# Side-chain swaps in an antibody Fv against ThiS

This site on ThiS, a bacterial sulfur carrier protein, poses a mixed chemical problem. Hydrophobic side chains lie exposed among glutamates and arginines, beside a glycine-rich tail, and a binder has to cover that surface while accommodating charges of both signs.

Target sequence: MVNVLVNGEETELDNGLTVAGLVETLGLKSRRVAVELNRDVLSRERWQETTLRERDQIEIVQFVGGG

Starting Fv: VH: QVQLQQSGPRLVRPSQTLSLTCAISGDSVSKSVILWSWIRQSPSRGLEWLGRTFIFESVINDYAVSVKSRITVNPDTSRNQFTLQLNSVTPEDTALYYCARGILFKFYFDIWGQGTLVTVSS VL: QSALTQPASVSGSPGQSITISCTGTSSQVGYFRHVSWYQQHPDKAPKVLLYEVSKRASGVSSRFSGSKSGNTASLTISGLQAEDQADYHCSSLESPTGPVFGGGTKLTVL

Predicted complex (target, then binder):
């Protein structure tokens, strides 16, 4: 288990979970979401290869036009 | 150096559409992860964010719940500007209107237009 | 949805320090993750002073500092000067509805 911040909230996740996996776990439509990991905007192409680590800070913004 | 220059009428009759334009110099309305917002200010409500437009793969628009049924914010890439249209105005829409630039994930407004006082009255 | 509450006015003398509070009414996560503060002189657009609670925008004097505790953010102005007389606004993100602002605080320098 790793502890990360998701939109400022402490969240416990399985070891090895990727950013793509997190977005899917949250039930979000990936085309309408932007992700910032540790103060850097993470392009969609890198979501699948990017593994979440202890103390990572993730900001997820969902675009209203999609909701 | 980035500047936002506003234009539009200062008097609008009730039930009409309020239309304002924000021209951008030193930056691009189509630049990725830049949020282009309209904010208004009145004595009774203070500063009030109305909505934004930005380009992130496609045009994205977000609007405040209070005005969502009446507002449209559009980018115009050919003129490097963005617009506000607020339909069916009432005297409660009388305010000083600002356009403002923000950056996705930074959540503050670093560049503001000069402001346009719009009066809604008969 | 929830308004941010600021005092309507504060005053101080040159050289003193003053603090302006900004209190949220919601306990939801994110309400004070991204607090920013704006200075607005009469007939001028707001200018950002602080973002992310305590970070100073470029060119902003170190006399301006910020902090938060619980649902209250604070702007502190030290070494008060006549030019600090202005309106001050706090802002925070209220997801998913977008940014919200406090009612504003008029600072008078006596």
């Amino acid at each position: 288990m790793v502890n990360v911040l998701v939109n400022g909230e402490e969240t416990e996740l399985d070891n090895g979970l990727t950013v793509a996996g997190l977005v899917e776990t949250l039930g979000l439509k990936s085309r309408r979401v932007a992700v910032e990991l540790n103060r850097d905007v993470l392009s969609r192409e890198r979501w699948q290869e990017t593994t979440l680590r202890e103390r990572d800070q993730i900001e997820i913004v969902q675009f209203v036009g999609g909701g | 150096q980035v500047q936002l220059q506003q234009s539009g009428p200062r008097l609008v009759r009730p039930s009409q559409t309020l239309s304002l334009t924000c021209a951008i110099s030193g930056d691009s309305v189509s630049k990725s992860v830049i949020l282009w917002s309209w904010i208004r200010q009145s004595p009774s409500r203070g500063l009030e964010w109305l909505g934004r437009t930005f380009i992130f793969e496609s045009v994205i628009n977000d609007y405040a719940v209070s005005v969502k049924s009446r507002i449209t914010v559009n980018p115009d890439t050919s003129r490097n500007q963005f617009t506000l249209q607020l339909n069916s105005v009432t005297p409660e829409d009388t305010a000083l209107y600002y356009c403002a630039r923000g950056i996705l994930f930074k959540f503050y407004f670093d560049i503001w237009g000069q402001g346009t006082l719009v009066t809604v009255s008969s | 949805q929830s308004a941010l509450t600021q005092p309507a006015s504060v005053s101080g003398s040159p050289g003193q320090s003053i603090t302006i509070s900004c209190t949220g009414t919601s306990s939801q996560v994110g309400y004070f993750r991204h607090v920013s503060w704006y200075q607005q002189h009469p007939d001028k657009a707001p200018k950002v002073l602080l973002y992310e609670v305590s970070k100073r925008a470029s060119g902003v004097s170190s006399r301006f500092s910020g902090s938060k505790s619980g649902n209250t953010a604070s702007l502190t102005i030290s070494g008060l000067q006549a030019e600090d007389q202005a309106d001050y606004h706090c802002s925070s993100l209220e997801s998913p509805t977008g940014p919200v602002f406090g009612g504003g605080t008029k600072l008078t320098v006596l």

Every structure and binding outcome here was computed, and none was measured. Numbering runs sequentially along each chain, without an antibody scheme. Binder residues are labelled heavy or light, and unlabelled residues belong to ThiS. Each mutant was built on, and compared with, the incumbent, meaning the best design at that point.

## Heavy p.Phe105Met

Heavy Phe105, in CDR-H3, lay across Ala34, Val35, Glu36, Val41, Glu59 and Val61. The methionine variant was predicted to bind worse. It could not be placed with confidence, but a flexible chain plausibly covered this patch less well than a flat ring.

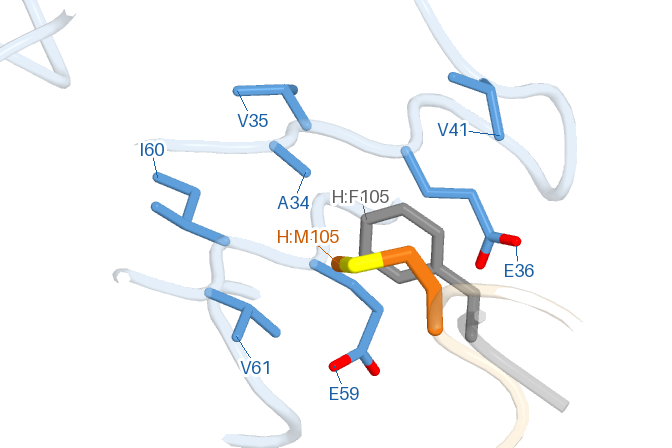
Heavy p.Phe105Met, with the old side chain gray, the new one orange, and target residues including Ala34, Glu36 and Val61 blue. Each close-up shows one of several predicted models, with close polar atoms joined by dashes; the description keeps to bonds found in a majority of the models.

## Heavy p.Leu104Val

Next door, heavy Leu104 only grazed Ala34. With valine there, the complex was likely looser than with the incumbent. No reliable pose emerged, and that faint contact hardly explained the loss. Branching closer to the backbone may have disturbed the loop.

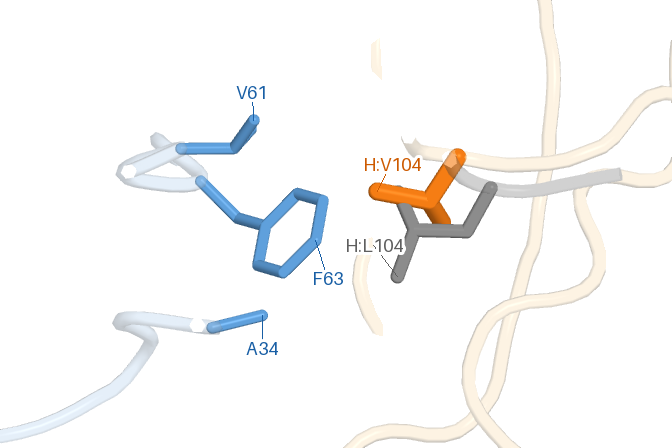
Heavy p.Leu104Val beside target Ala34, Val61 and Phe63.

## Heavy p.Phe105Tyr

This swap added a hydroxyl to the ring covering Ala34, Val61 and their neighbours. The prediction flagged it as probably looser than the incumbent. Its placement was uncertain, though the hydroxyl may have lacked room or a hydrogen-bonding partner.

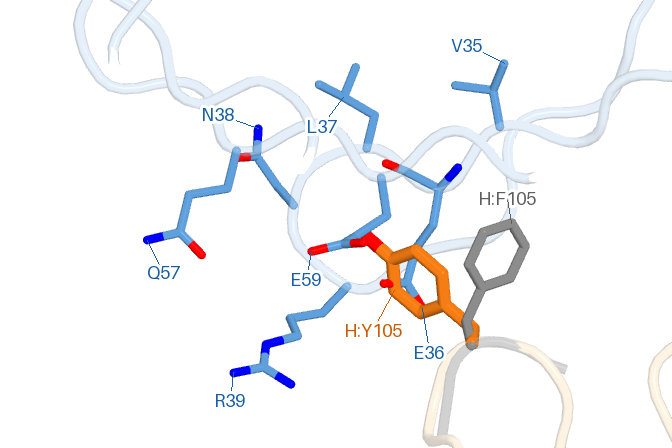
Heavy p.Phe105Tyr, laid onto the earlier design's pose, near target Val35, Glu36 and Glu59.

## Light p.Val29Asn

Light Val29, in CDR-L1, rested against Glu9. The asparagine variant was predicted to bind about as well, so valine stayed. The amide brushed Asn7 instead, suggesting that one minor contact had replaced another.

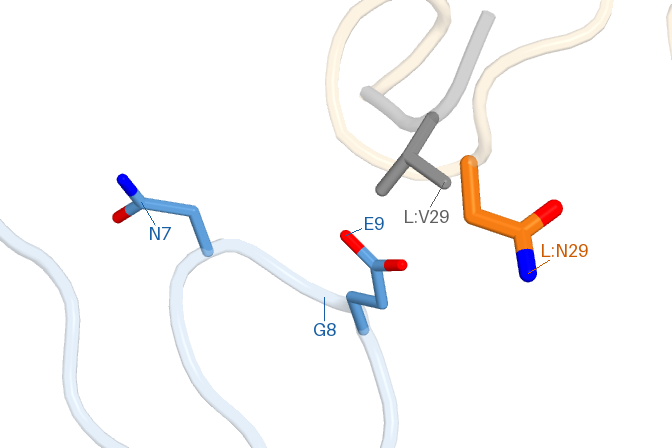
Light p.Val29Asn beside target Asn7, Gly8 and Glu9.

## Heavy p.Phe54Trp + p.Ile60Val

Both original CDR-H2 residues pressed against Phe63. The double mutant's modelled complex was likely looser than the incumbent's. It had no dependable pose. A larger ring and a shorter aliphatic chain may have fitted Phe63 poorly, but neither swap could be blamed alone.

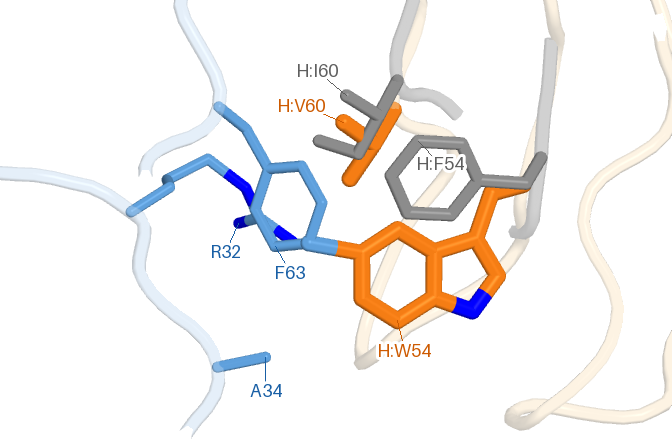
Heavy p.Phe54Trp + p.Ile60Val with target Arg32, Ala34 and Phe63.

## Light p.Arg33Asn

Light Arg33, in CDR-L1, lay against Asn7 and Gly8, hydrogen-bonded to the Asn7 backbone and formed a salt bridge with Glu59. Asparagine was flagged as probably looser in the prediction. Its contacts could not be assigned, but a short, neutral amide presumably lacked the reach and charge for those jobs.

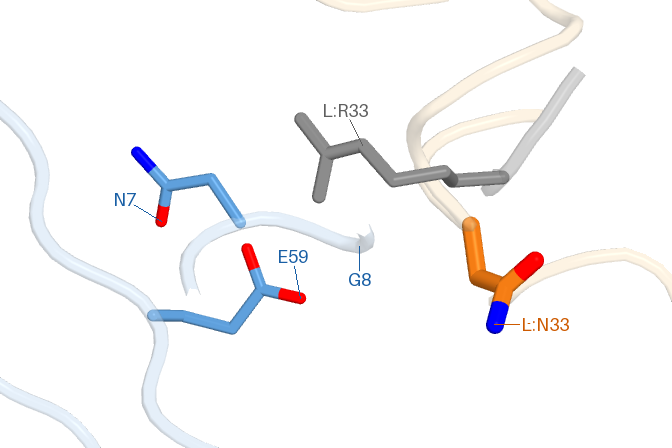
Light p.Arg33Asn near target Asn7, Gly8 and Glu59.

## Heavy p.Asn61Trp + p.Phe105His

Heavy Asn61, in CDR-H2, skimmed Gly65 in the tail, while heavy Phe105 covered the strands around Ala34 and Val61. This variant was predicted to bind worse. No trustworthy pose was found. Histidine's polarity, tryptophan's bulk or both could have been responsible.

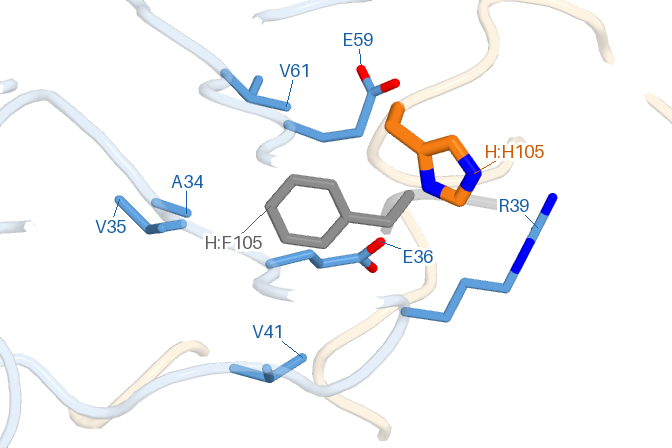
Heavy p.Phe105His among target residues including Ala34, Glu36 and Val61.

## Heavy p.Phe54Lys

Here lysine replaced the CDR-H2 ring that met Phe63. The computed complex was likely looser than the incumbent's. Its geometry remained unsettled, but a flexible, charged chain was probably a poor substitute for ring-to-ring packing.

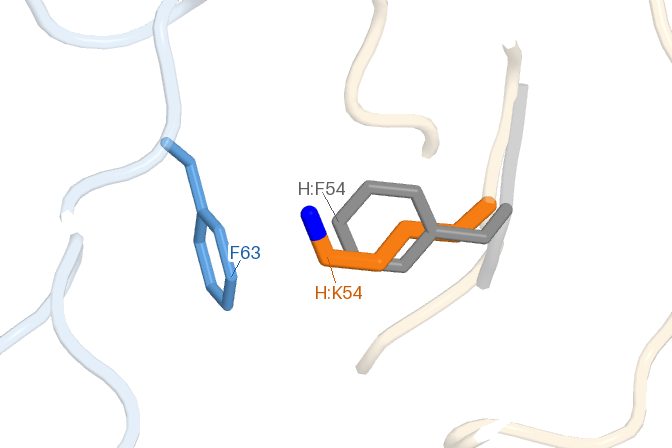
Heavy p.Phe54Lys, laid onto the earlier design's pose, beside target Phe63.

## Heavy p.Phe56Met

Heavy Phe56, also in CDR-H2, sat against Ala34. Predicted binding with methionine was probably indistinguishable, leaving the starting design as the incumbent. Methionine lightly touched target Arg31, Val33 and Ala34, and heavy Arg52 settled against Phe63, perhaps offsetting the missing ring.

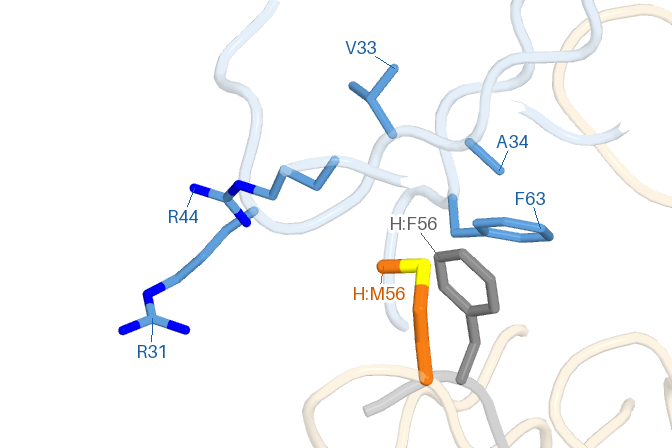
Heavy p.Phe56Met near target Arg31, Val33, Ala34 and Phe63.

## Heavy p.Lys106Arg

Heavy Lys106, in CDR-H3, made only glancing contact with Glu36. The arginine variant was predicted to bind better and became the incumbent. Arginine formed a salt bridge with Glu36, although it also approached the positive Arg39. Its longer reach and broad guanidinium group apparently gained more than that repulsion cost.

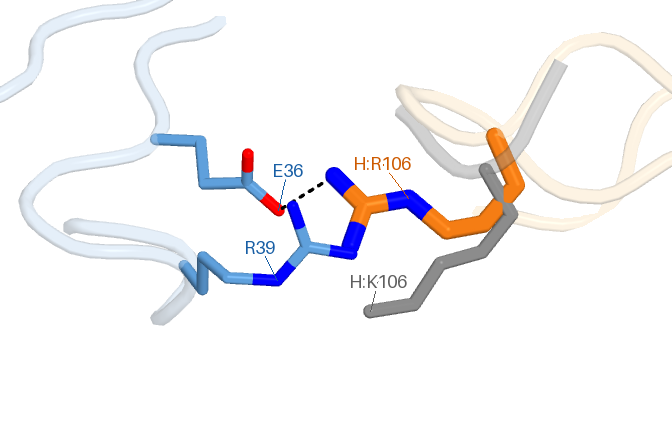
Heavy p.Lys106Arg with target Glu36 and Arg39.

## Heavy p.Val33Lys + light p.Gly30Arg

Heavy Val33, in CDR-H1, just reached Val41, and light Gly30, in CDR-L1, just reached Glu9. With both swaps the modelled complex was likely tighter, and both were carried forward. The lysine lay against Val41 and the arginine formed a salt bridge with Glu9, while heavy Leu104 lost its packing against Val61. Either new contact could have helped, as the swaps were never tested separately.

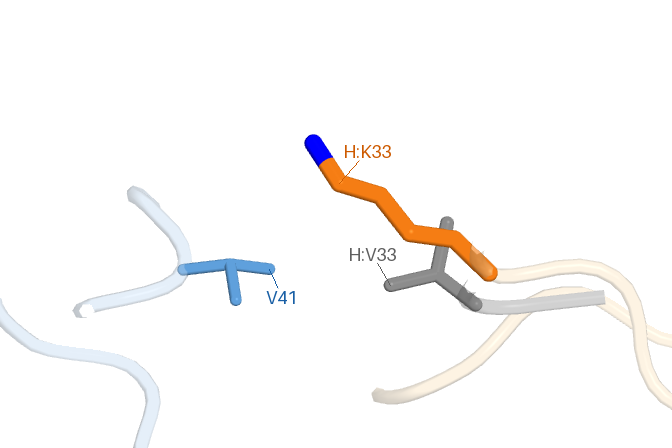
Heavy p.Val33Lys beside target Val41.

## Heavy p.Arg52Tyr + light p.Lys55Val

Heavy Arg52, in CDR-H2, grazed Phe63, and light Lys55, in CDR-L2, sat near the similarly charged Arg39. The prediction flagged the pair as probably indistinguishable from the incumbent, and neither was kept. Tyrosine packed against Phe63, valine made no lasting contact, and heavy Leu104 regained Val61. However, heavy Asp62 lost its packing with Phe63, as did heavy Phe105 with Val41, so gains and losses may have cancelled.

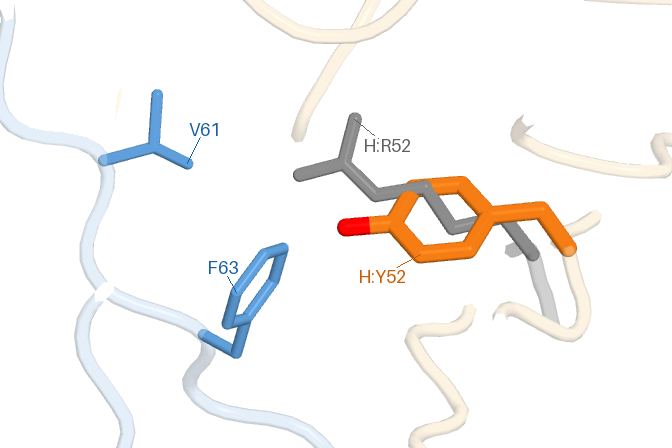
Heavy p.Arg52Tyr near target Val61 and Phe63.

## Heavy p.Phe107Tyr

Heavy Phe107, in CDR-H3, leaned on Val61. The tyrosine variant was expected to bind about as well, and phenylalanine stayed. Tyrosine only skimmed Glu59 and Val61, which suggested room for a hydroxyl but little use for one.

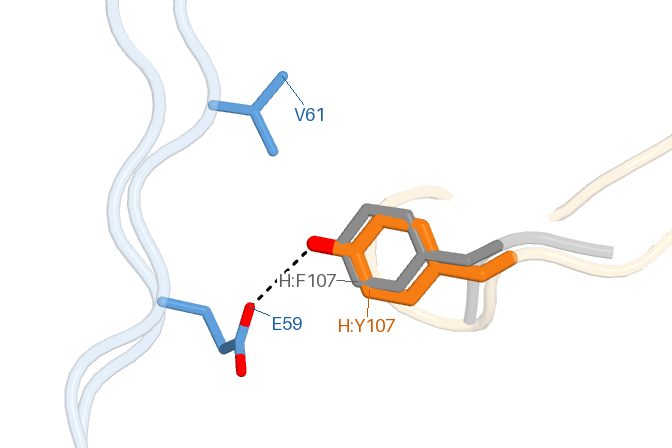
Heavy p.Phe107Tyr beside target Glu59 and Val61.

## Light p.Gly98Tyr

Light Gly98, in CDR-L3, had no consistent contact with ThiS. The computed complex bearing tyrosine was likely tighter, and this mutant became the incumbent. The ring merely brushed Val64, but light Thr97 now packed against Val61, while heavy Asp62 lost its hydrogen bond to the Val64 backbone. The benefit may have been indirect, since replacing glycine can stiffen or reposition a loop.

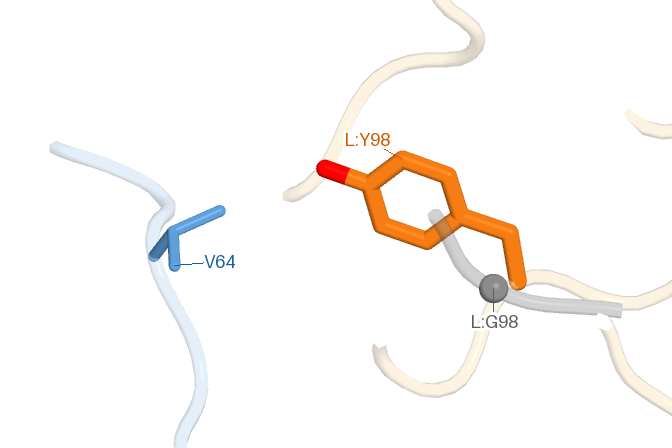
Light p.Gly98Tyr next to target Val64.

## Light p.Pro96Ser

In the same loop, light Pro96 made faint contact with Gln62 and Val64. Serine was probably indistinguishable in predicted binding and was not retained. It grazed Val61, and light Thr97 gained contact with Phe63. The loop apparently tolerated losing proline's constraint.

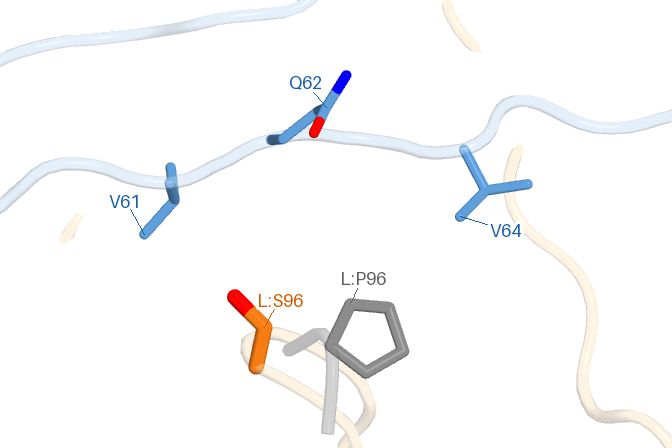
Light p.Pro96Ser with target Val61, Gln62 and Val64.

## Heavy p.Phe56Leu + p.Phe105Glu

Both phenylalanines touched Ala34, with heavy Phe105 also spanning Val35, Glu36, Val41, Glu59 and Val61. The variant was predicted to bind far worse. Leucine lay along target Arg32, Val33 and Ala34. Glutamate still met Ala34 and Glu36 and hydrogen-bonded to the Val35 and Glu36 backbone, but it gave up Val41 and Val61 and sat near the negative Glu59. Lost hydrophobic cover and repulsion plausibly outweighed the new contacts here and elsewhere, though leucine's share was unknown.

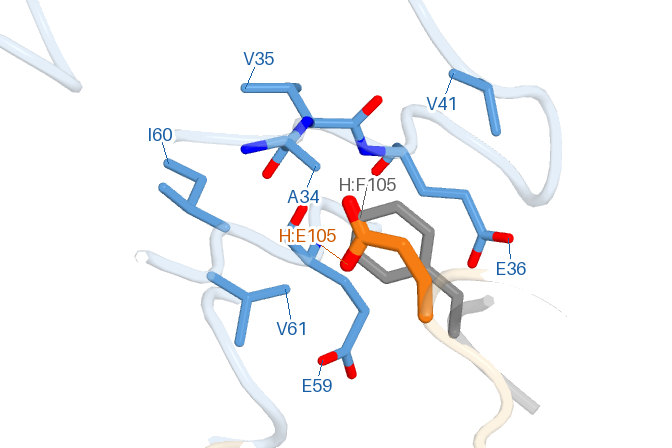
Heavy p.Phe105Glu among target residues including Val35, Glu36 and Glu59.

## Heavy p.Ile60Gln + p.Arg106Asp

Heavy Ile60 rested on Phe63, and heavy Arg106 paired with Glu36 near Arg39. The modelled complex was likely far looser than the incumbent's. Glutamine kept Phe63, added Gly65 and hydrogen-bonded to the Gly66 backbone, whereas aspartate found no stable partner. Heavy Phe56 replaced heavy Leu104 against Phe63, and light Arg33 shifted its packing from Gly8 to Glu59. Losing the Glu36 salt bridge was a plausible cause, but the charge reversal was not tested alone.

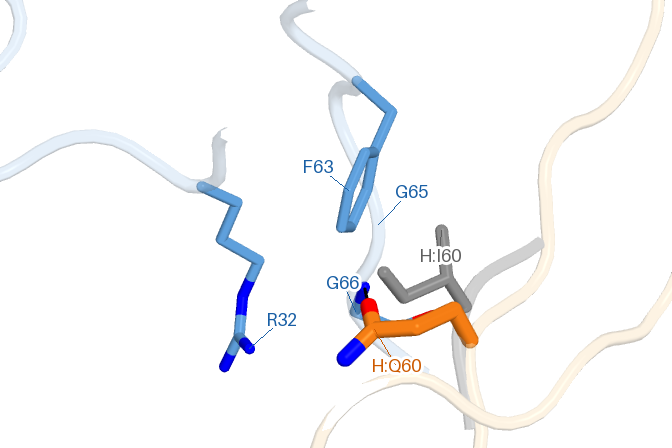
Heavy p.Ile60Gln near target Phe63, Gly65 and Gly66.

## The resulting design

The overall best carried heavy p.Val33Lys + p.Lys106Arg and light p.Gly30Arg + p.Gly98Tyr. It was predicted to bind far better than the start, with moderate confidence in the modelled interface.

Final Fv: VH: QVQLQQSGPRLVRPSQTLSLTCAISGDSVSKSKILWSWIRQSPSRGLEWLGRTFIFESVINDYAVSVKSRITVNPDTSRNQFTLQLNSVTPEDTALYYCARGILFRFYFDIWGQGTLVTVSS VL: QSALTQPASVSGSPGQSITISCTGTSSQVRYFRHVSWYQQHPDKAPKVLLYEVSKRASGVSSRFSGSKSGNTASLTISGLQAEDQADYHCSSLESPTYPVFGGGTKLTVL

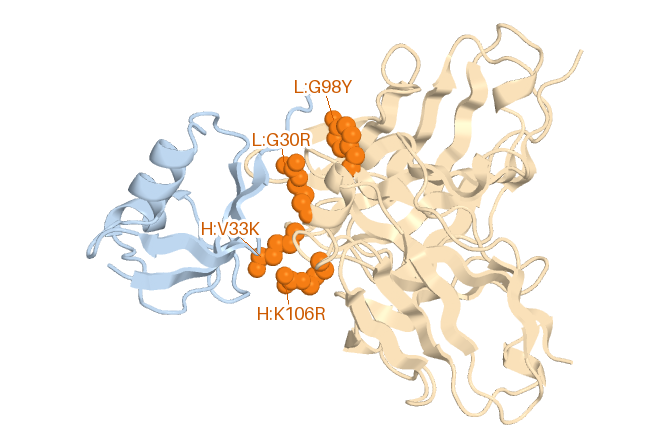
The whole final complex, with ThiS pale blue, the binder pale orange, and side chains that differ from the start as orange spheres.

## What ThiS wants from a binder

The predictions favored a hydrophobic centre. Phenylalanine at heavy 105 covered the target's strands, and every mutant replacing it fared worse, including the single methionine and tyrosine swaps. Heavy Phe54, heavy Ile60 and heavy Leu104 supplied aromatic and aliphatic packing around Phe63.

Around that centre, they favored complementary charges, especially arginine at heavy 106 for Glu36 and at light 33 for Glu59. Heavy Glu57 paired with Arg44 and light Glu52 with Arg39, although neither was varied. Heavy Lys33 and light Arg30 were favored as a pair, but the Glu9 salt bridge was not among the final model's main contacts. Tyrosine was preferred to glycine at light 98, while heavy 56, heavy 107, light 29 and light 96 each tolerated a swap.

The models argued against charge or added polarity at heavy 105, lysine at heavy 54, and shorter side chains at heavy 104 or light 33. An acid at heavy 106 was also suspect. Extra backbone hydrogen bonds did not rescue mutants that gave up the central ring or the Glu36 salt bridge.